The surface that the binder covers on RraB, a ribonuclease E inhibitor from Sphingomonadaceae, spans two helical stretches and an adjoining loop, and mixes small and hydrophobic side chains with basic ones. The binder is a nanobody of 113 residues, numbered sequentially along its chain. All structures here are models, and every verdict on binding is a prediction drawn from them, not a measurement.

The target sequence is: MVGAAVIDAVADVEIRWQSHVVTLFDENAEVLRGMRDRGVDLDVERTVDFSHIFPTERDAHNFIQACSKAGFAAVKTTVADMDDFDVTVSKAMTPSCVQISETEDLLGKLASRHNGRADGWGFWSN

The starting nanobody is: EVQLVESGGGVVQPGGSLRLSCVASRITISGHYMAWYRQTPGNQRDWLATIFDDGSTNYADSVKGRFTVSRDNAKNTVYLQMNSLRPEDTALYYCRDTDNDYWGQGTLVTVSS

Initially, the binder's CDR2 lies across both helices, with T50 against target A70, F52 against target L106 and D54 paired with target K109. Binder N58 hydrogen-bonds to the backbone of target A70 and touches F72 in the loop beyond. In CDR1, Y33 meets target L110 and R113, while CDR3 reaches target K69 and R113. Each round edits the best design so far, called the incumbent, and is judged against it.

The first round makes D54W in CDR2, and the resulting complex is predicted to be tighter than the starting one. The aspartate forms a salt bridge with target K109, whereas the tryptophan lies against K109, L110 and R113. Lysine and arginine have long hydrocarbon stems, and covering these along with the leucine is plausibly worth more than an exposed ion pair. Nearby, binder F52 gains contact with target A70 and L110, and binder D53 replaces D99 as the partner of target R113. The edit is carried forward.

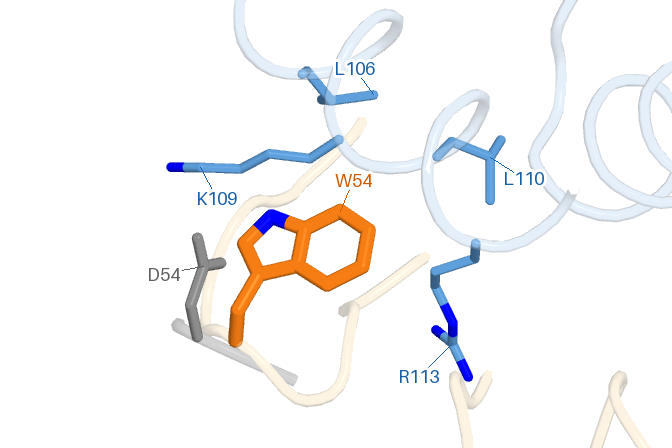
D54W beside target L106, K109, L110 and R113, with the old side chain in gray, the new one in orange and target residues in blue. Only one of the repeated predictions is pictured each time, with dashes for its possible hydrogen bonds; the text counts only contacts that most of the models share.

F52L, also in CDR2, renders the binder far more potent in the prediction. The phenylalanine touches target A70, L106 and L110, and the leucine keeps only A70 and L106. Elsewhere, binder T50 gains a hydrogen bond to the backbone of target A70, and the backbone of binder Y59 gains one to target K91. Binder K64 and R96 also cease to sit near like charges on the target. The smaller side chain may let the whole loop settle more closely. This variant becomes the incumbent.

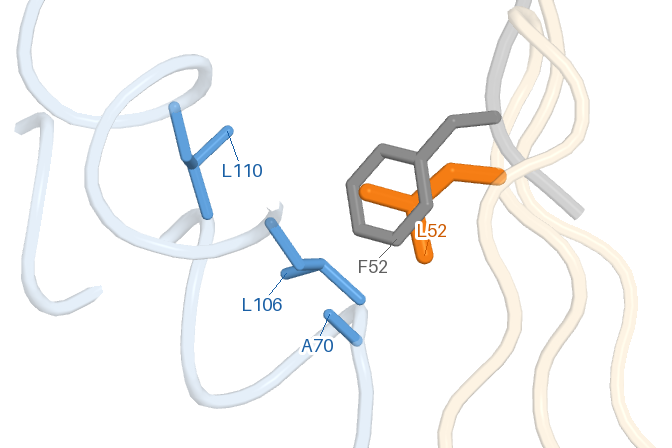
F52L with target A70, L106 and L110.

What the combination of Y33D, T50H and S56T does to predicted binding is reduce it sharply. In the incumbent, binder Y33 rests against target K69 and A70, T50 against A70 and S56 against L106. The variant cannot be placed on the target with confidence. Removing a ring and adding a bulkier histidine beside the same alanine could each do harm, but the three edits cannot be separated.

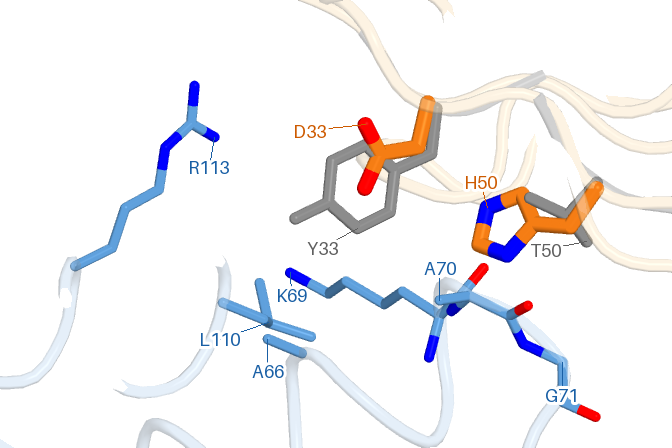
Y33D and T50H laid onto the incumbent's pose, with target A66, K69, A70, G71, L110 and R113.

Predicted affinity after N58P stands far below that of the incumbent. The CDR2 asparagine by now hydrogen-bonds to target K91 as well as to the backbone of A70, and it still touches F72. Proline has no side-chain group for such bonds and also constrains the main chain, either of which could explain why no reliable complex emerges.

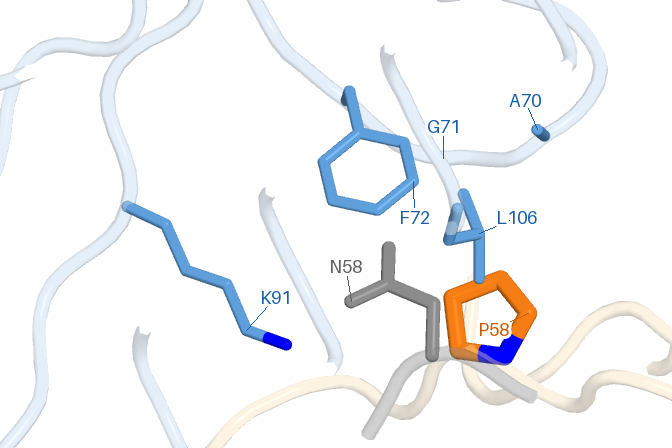
N58P with target A70, G71, F72, K91 and L106.

With N58M, the complex is again predicted to be much weaker than the incumbent's, and its arrangement is uncertain. Methionine is flexible and could in principle lie against target F72, but it cannot reproduce the amide's bonds to A70 and K91. This points to lost polar chemistry as a cause shared with proline.

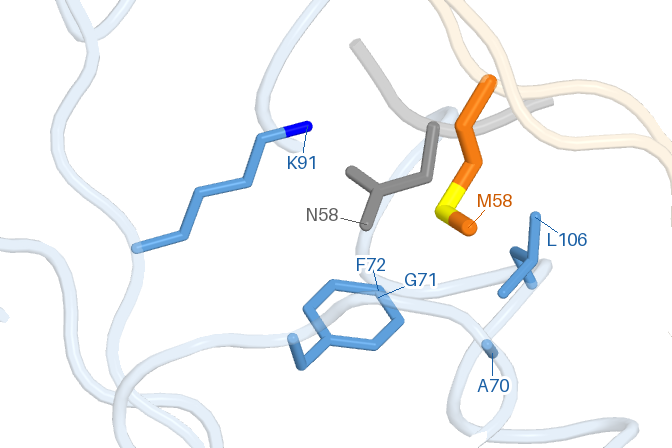
N58M with target A70, G71, F72, K91 and L106.

The CDR2 edit S56I leaves the binder far less potent in the model. Isoleucine touches target L106, just as serine does, and might seem the more natural partner for a leucine. However, binder L52 loses its own contact with L106, and binder N58 and Y59 lose their hydrogen bonds to target K91. New contacts, including a salt bridge from binder D99 to target K69, do not compensate. The branched side chain probably pushes its neighbors out of place.

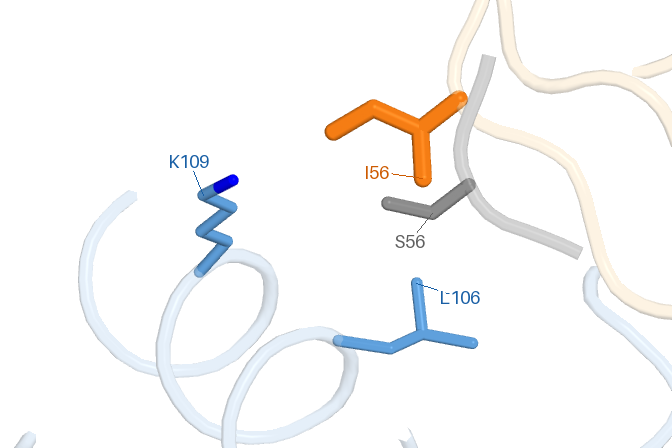
S56I with target L106 and K109.

The expected effect of W54M is a steep fall in binding. The tryptophan spreads over target K109, L110 and R113, while the methionine variant has no dependable placement. Hydrophobicity alone seems insufficient here, perhaps because a narrow, mobile chain cannot cover this patch as a broad ring does.

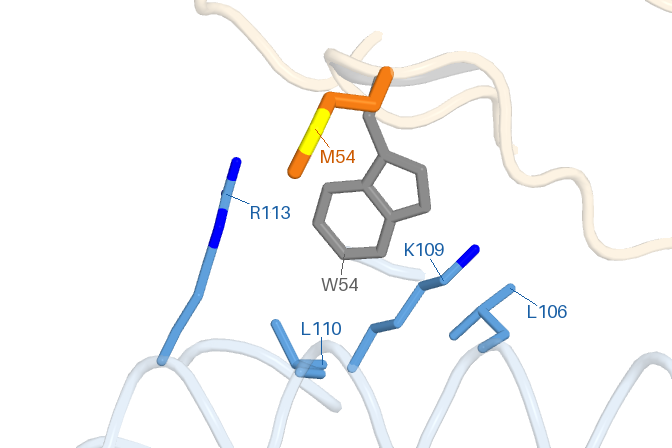
W54M laid onto the incumbent's pose, with target L106, K109, L110 and R113.

After Y33F, T57V and T98S, one in each CDR, predicted affinity stands above the incumbent's. Binder F33 keeps the tyrosine's contacts with target K69 and A70 and adds L110. V57 only grazes target L106, as the threonine does, and S98 preserves the threonine's contact with target K69 and hydrogen bond to its backbone. Binder D99 also gains a salt bridge to K69. A ring without its hydroxyl may sit more comfortably beside the leucine, but the gain belongs to the three edits together, and all are carried forward.

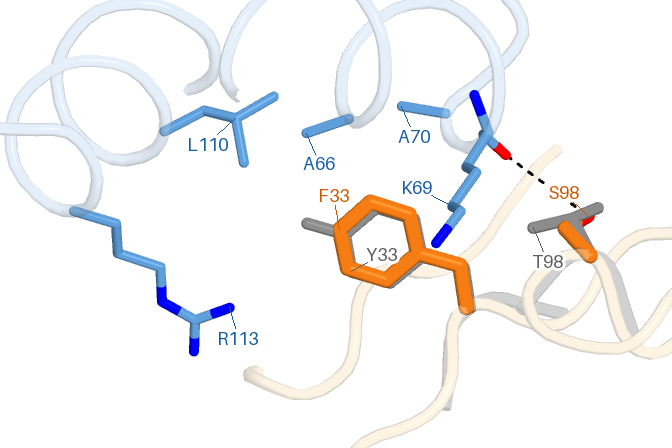
Y33F and T98S with target A66, K69, A70, L110 and R113.

The F33E variant is predicted to bind much less tightly than this new incumbent. Glutamate still meets target K69 but gives up A70 and L110, and the binder shifts on the target. Binder L52 leaves A70, and binder S98 loses its hydrogen bond to K69. Despite the basic residues nearby, position 33 appears to need a side chain that covers nonpolar surface.

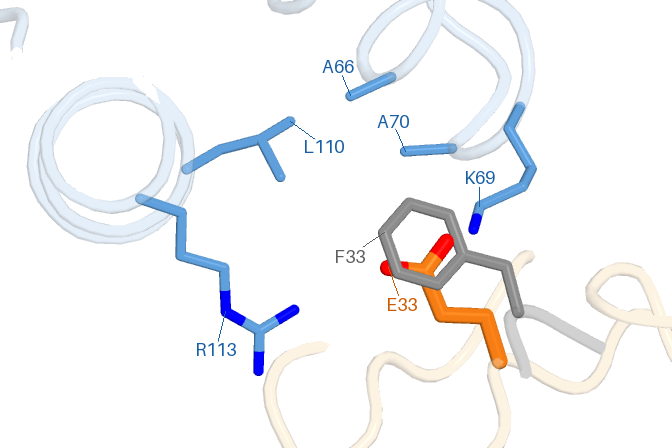
F33E with target A66, K69, A70, L110 and R113.

Together, F33V, N58R and S98G make the binder far less potent by prediction, and no trustworthy complex is obtained. The edits shrink the side chain that spans target K69, A70 and L110, bring a positive charge to the position beside target K91, and remove the serine side chain next to K69. Any of these could contribute.

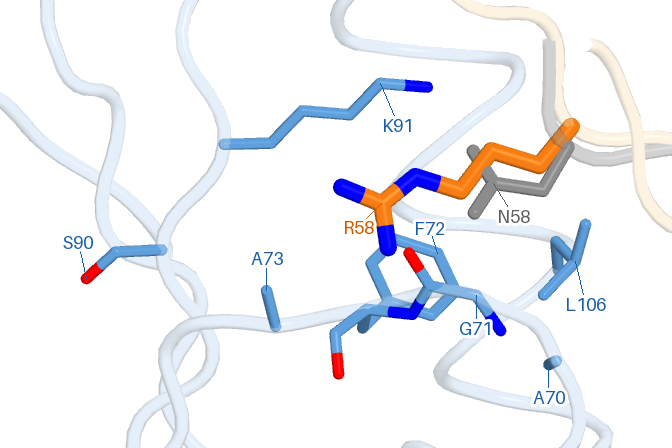
N58R laid onto the incumbent's pose, with target A70, G71, F72, A73, S90, K91 and L106.

What S98Y in CDR3 does to modeled binding is reduce it. Tyrosine stays against target K69 but lacks the serine's hydrogen bond to that residue's backbone. Binder T50 picks up such a bond, yet the salt bridge from binder D99 to K69 disappears, as does the bond from binder Y59 to target K91. A small hydroxyl side chain, whether serine or threonine, seems to fit this spot better than a large ring.

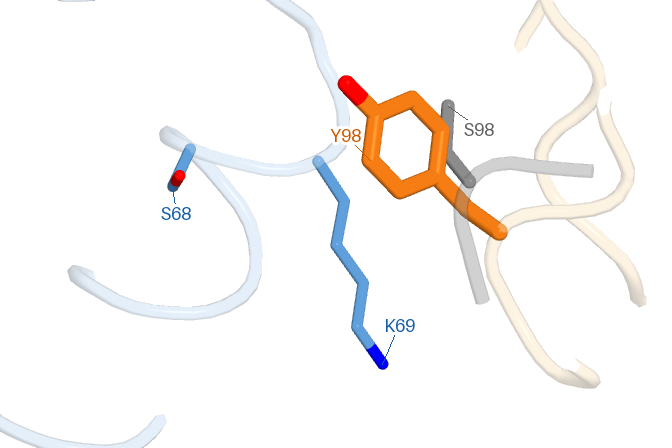
S98Y with target S68 and K69.

Computed affinity after F33D, S56N and Y59D falls below that of the incumbent. Binder D33 forms a salt bridge with target K69 but abandons A70 and L110. N56 still touches target L106, D59 keeps the main-chain hydrogen bond to target K91, and binder D61 newly contacts target M93. The clearest loss is the nonpolar contact at position 33, which the ion pair may not repay, although the other two edits could share the cost.

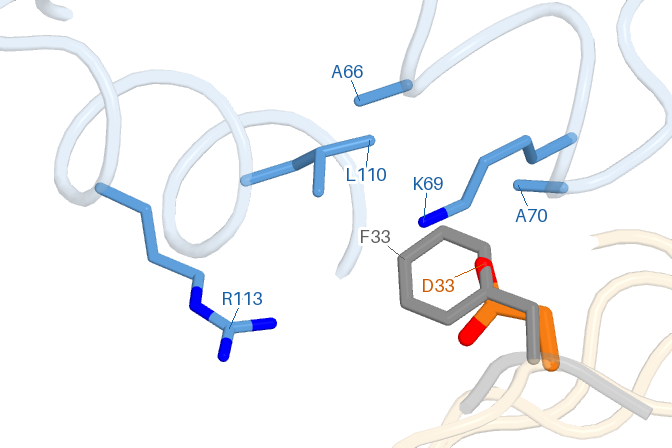
F33D with target A66, K69, A70, L110 and R113.

The complex with the N58Y variant is predicted to be far weaker than the incumbent's. Tyrosine lies against target G71, F72 and K91, but makes none of the asparagine's hydrogen bonds. Binder L52 also loses target A70, S56 loses target L106, and Y59 loses its bond to target K91. The ring apparently finds surface for itself at the expense of the rest of CDR2.

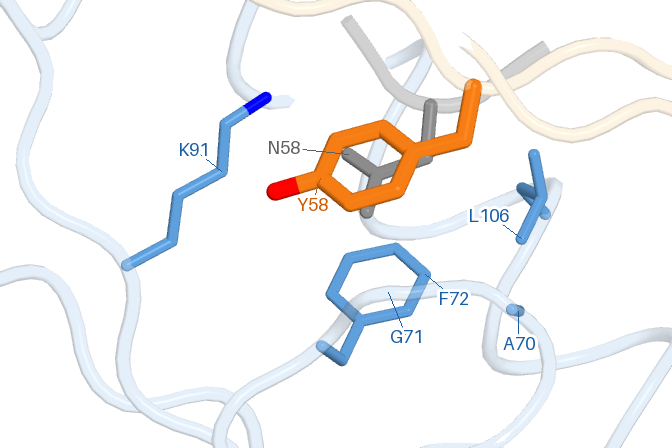
N58Y with target A70, G71, F72, K91 and L106.

The set F33Y, L52W and D53V renders the binder much less potent in the model, which finds no convincing placement for it. Tyrosine is tolerated at position 33 in earlier incumbents, so suspicion falls more on the other two. Tryptophan may crowd the space by target A70 and L106, and valine cannot keep binder D53's salt bridge to target R113. Neither edit is tested alone.

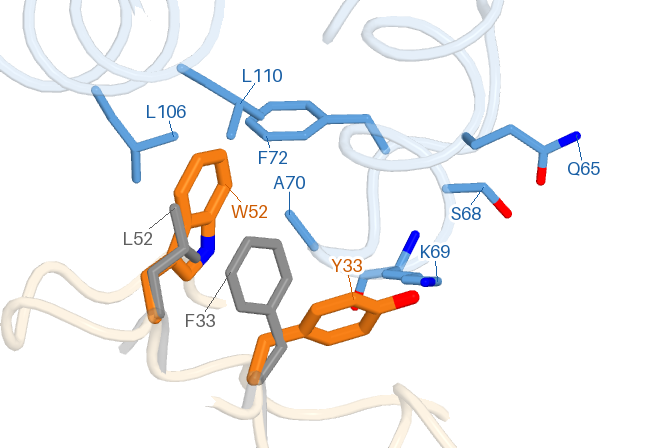
L52W and F33Y laid onto the incumbent's pose, with target Q65, S68, K69, A70, F72, L106 and L110.

The predicted consequence of N58F is a large loss of binding. Phenylalanine touches target A70, F72, L106 and L107, but cannot form the amide's hydrogen bonds to A70 and K91. Binder F33, W47 and L52 lose contact with target L110, G71 and A70, respectively. As with tyrosine, added nonpolar contact seems a poor substitute for a compact polar anchor.

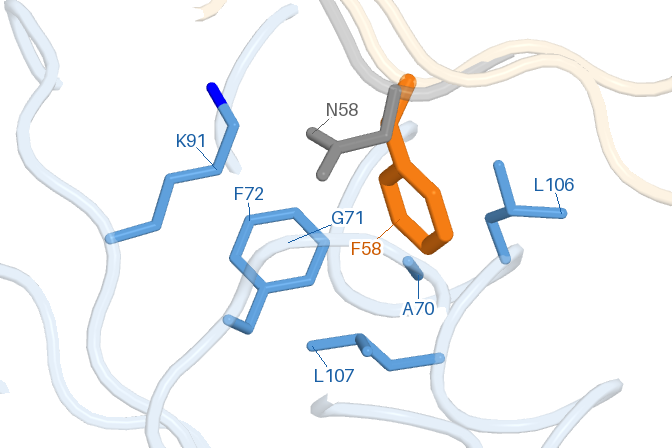
N58F with target A70, G71, F72, K91, L106 and L107.

Affinity after F33Q is expected to stand below the incumbent's. Glutamine only brushes target K69 and A70 and does not reach L110, and binder D99 loses its salt bridge to K69. Since glutamine is neutral, the trouble with acidic residues here is probably not charge alone, as all of these replacements give up the ring's coverage.

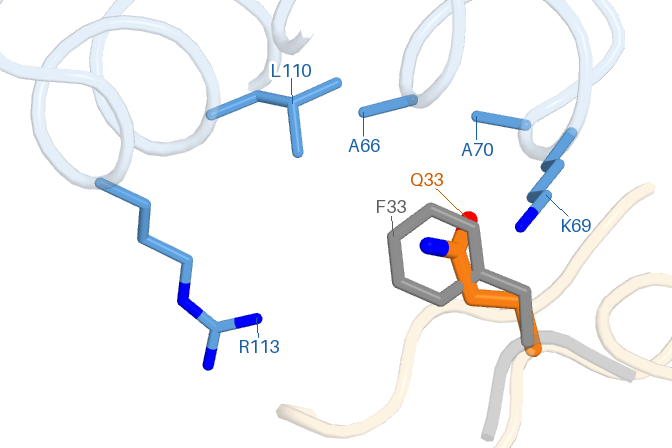
F33Q with target A66, K69, A70, L110 and R113.

The L52F variant, which restores the starting residue, is predicted to bind far less tightly than the incumbent. The ring regains target L110 while keeping A70 and L106, but binder K64 loses contact with target Q99, and binder D99 loses its salt bridge to target K69. These changes do not fully explain so large a drop. Still, leucine is now favored in two backgrounds, suggesting that fit matters more here than reach.

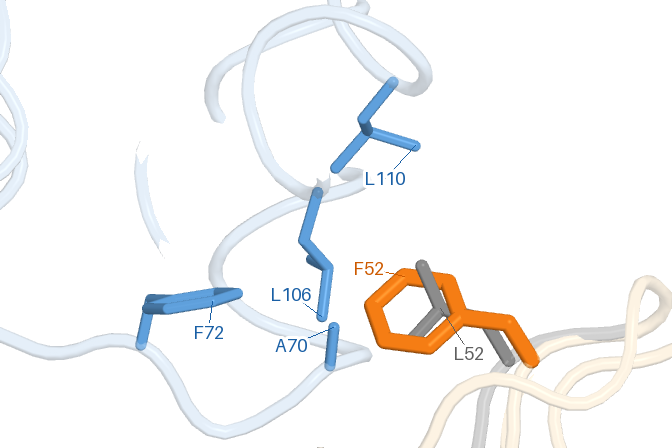
L52F with target A70, F72, L106 and L110.

Combining W54F, Y59F and S98F renders the binder far less potent by prediction, with no reliable model of the complex. Binder position 54 gets a smaller ring to cover target K109, L110 and R113, and position 98 loses its hydroxyl beside target K69. Y59 bonds to target K91 through its main chain, which phenylalanine retains. The first and last edits echo earlier losses at those positions, but their shares are unknown.

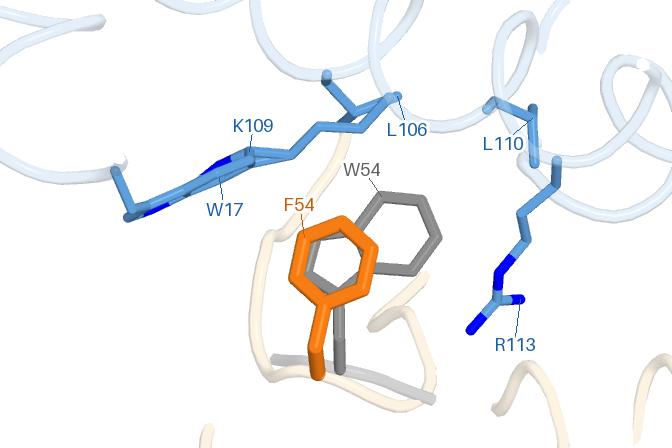
W54F laid onto the incumbent's pose, with target W17, L106, K109, L110 and R113.

The best design overall is therefore the incumbent from the eighth round, carrying Y33F, F52L, D54W, T57V and T98S. Its interface is modeled with confidence, and it is predicted to bind far more tightly than the starting nanobody.

Its sequence is: EVQLVESGGGVVQPGGSLRLSCVASRITISGHFMAWYRQTPGNQRDWLATILDWGSVNYADSVKGRFTVSRDNAKNTVYLQMNSLRPEDTALYYCRDSDNDYWGQGTLVTVSS

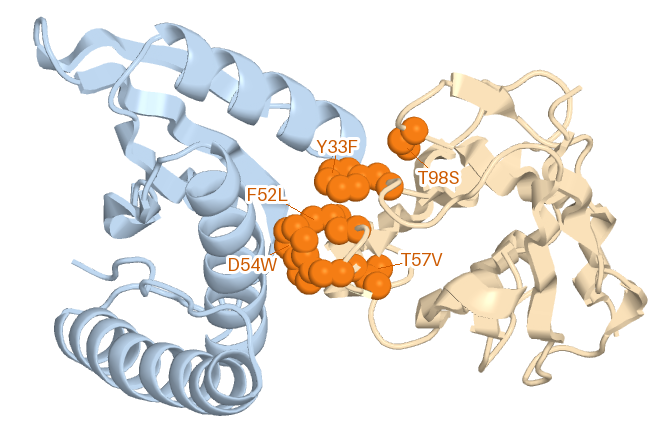
The whole final complex, with the target in pale blue, the binder in pale orange and side chains that differ from the start as orange spheres.

On this target, the predictions favor well-fitted nonpolar side chains over the helices and hydrogen bonds along their edge. They favor tryptophan at binder position 54 across target K109, L110 and R113, leucine at 52 between target A70 and L106, and an aromatic ring at 33 over target K69, A70 and L110. Asparagine at binder position 58, bonding to target A70 and K91, outperforms every replacement tried. Small hydroxyl side chains are preferred at 56, beside target L106, and at 98, beside target K69. Binder D53 and D99 add salt bridges to target R113 and K69, though their individual worth is untested. The predictions disfavor extra bulk at binder positions 52, 56, 58 and 98, and they disfavor trading the rings at 33 and 54 for acidic or flexible side chains, even where the target's positive charges seem to invite an acid.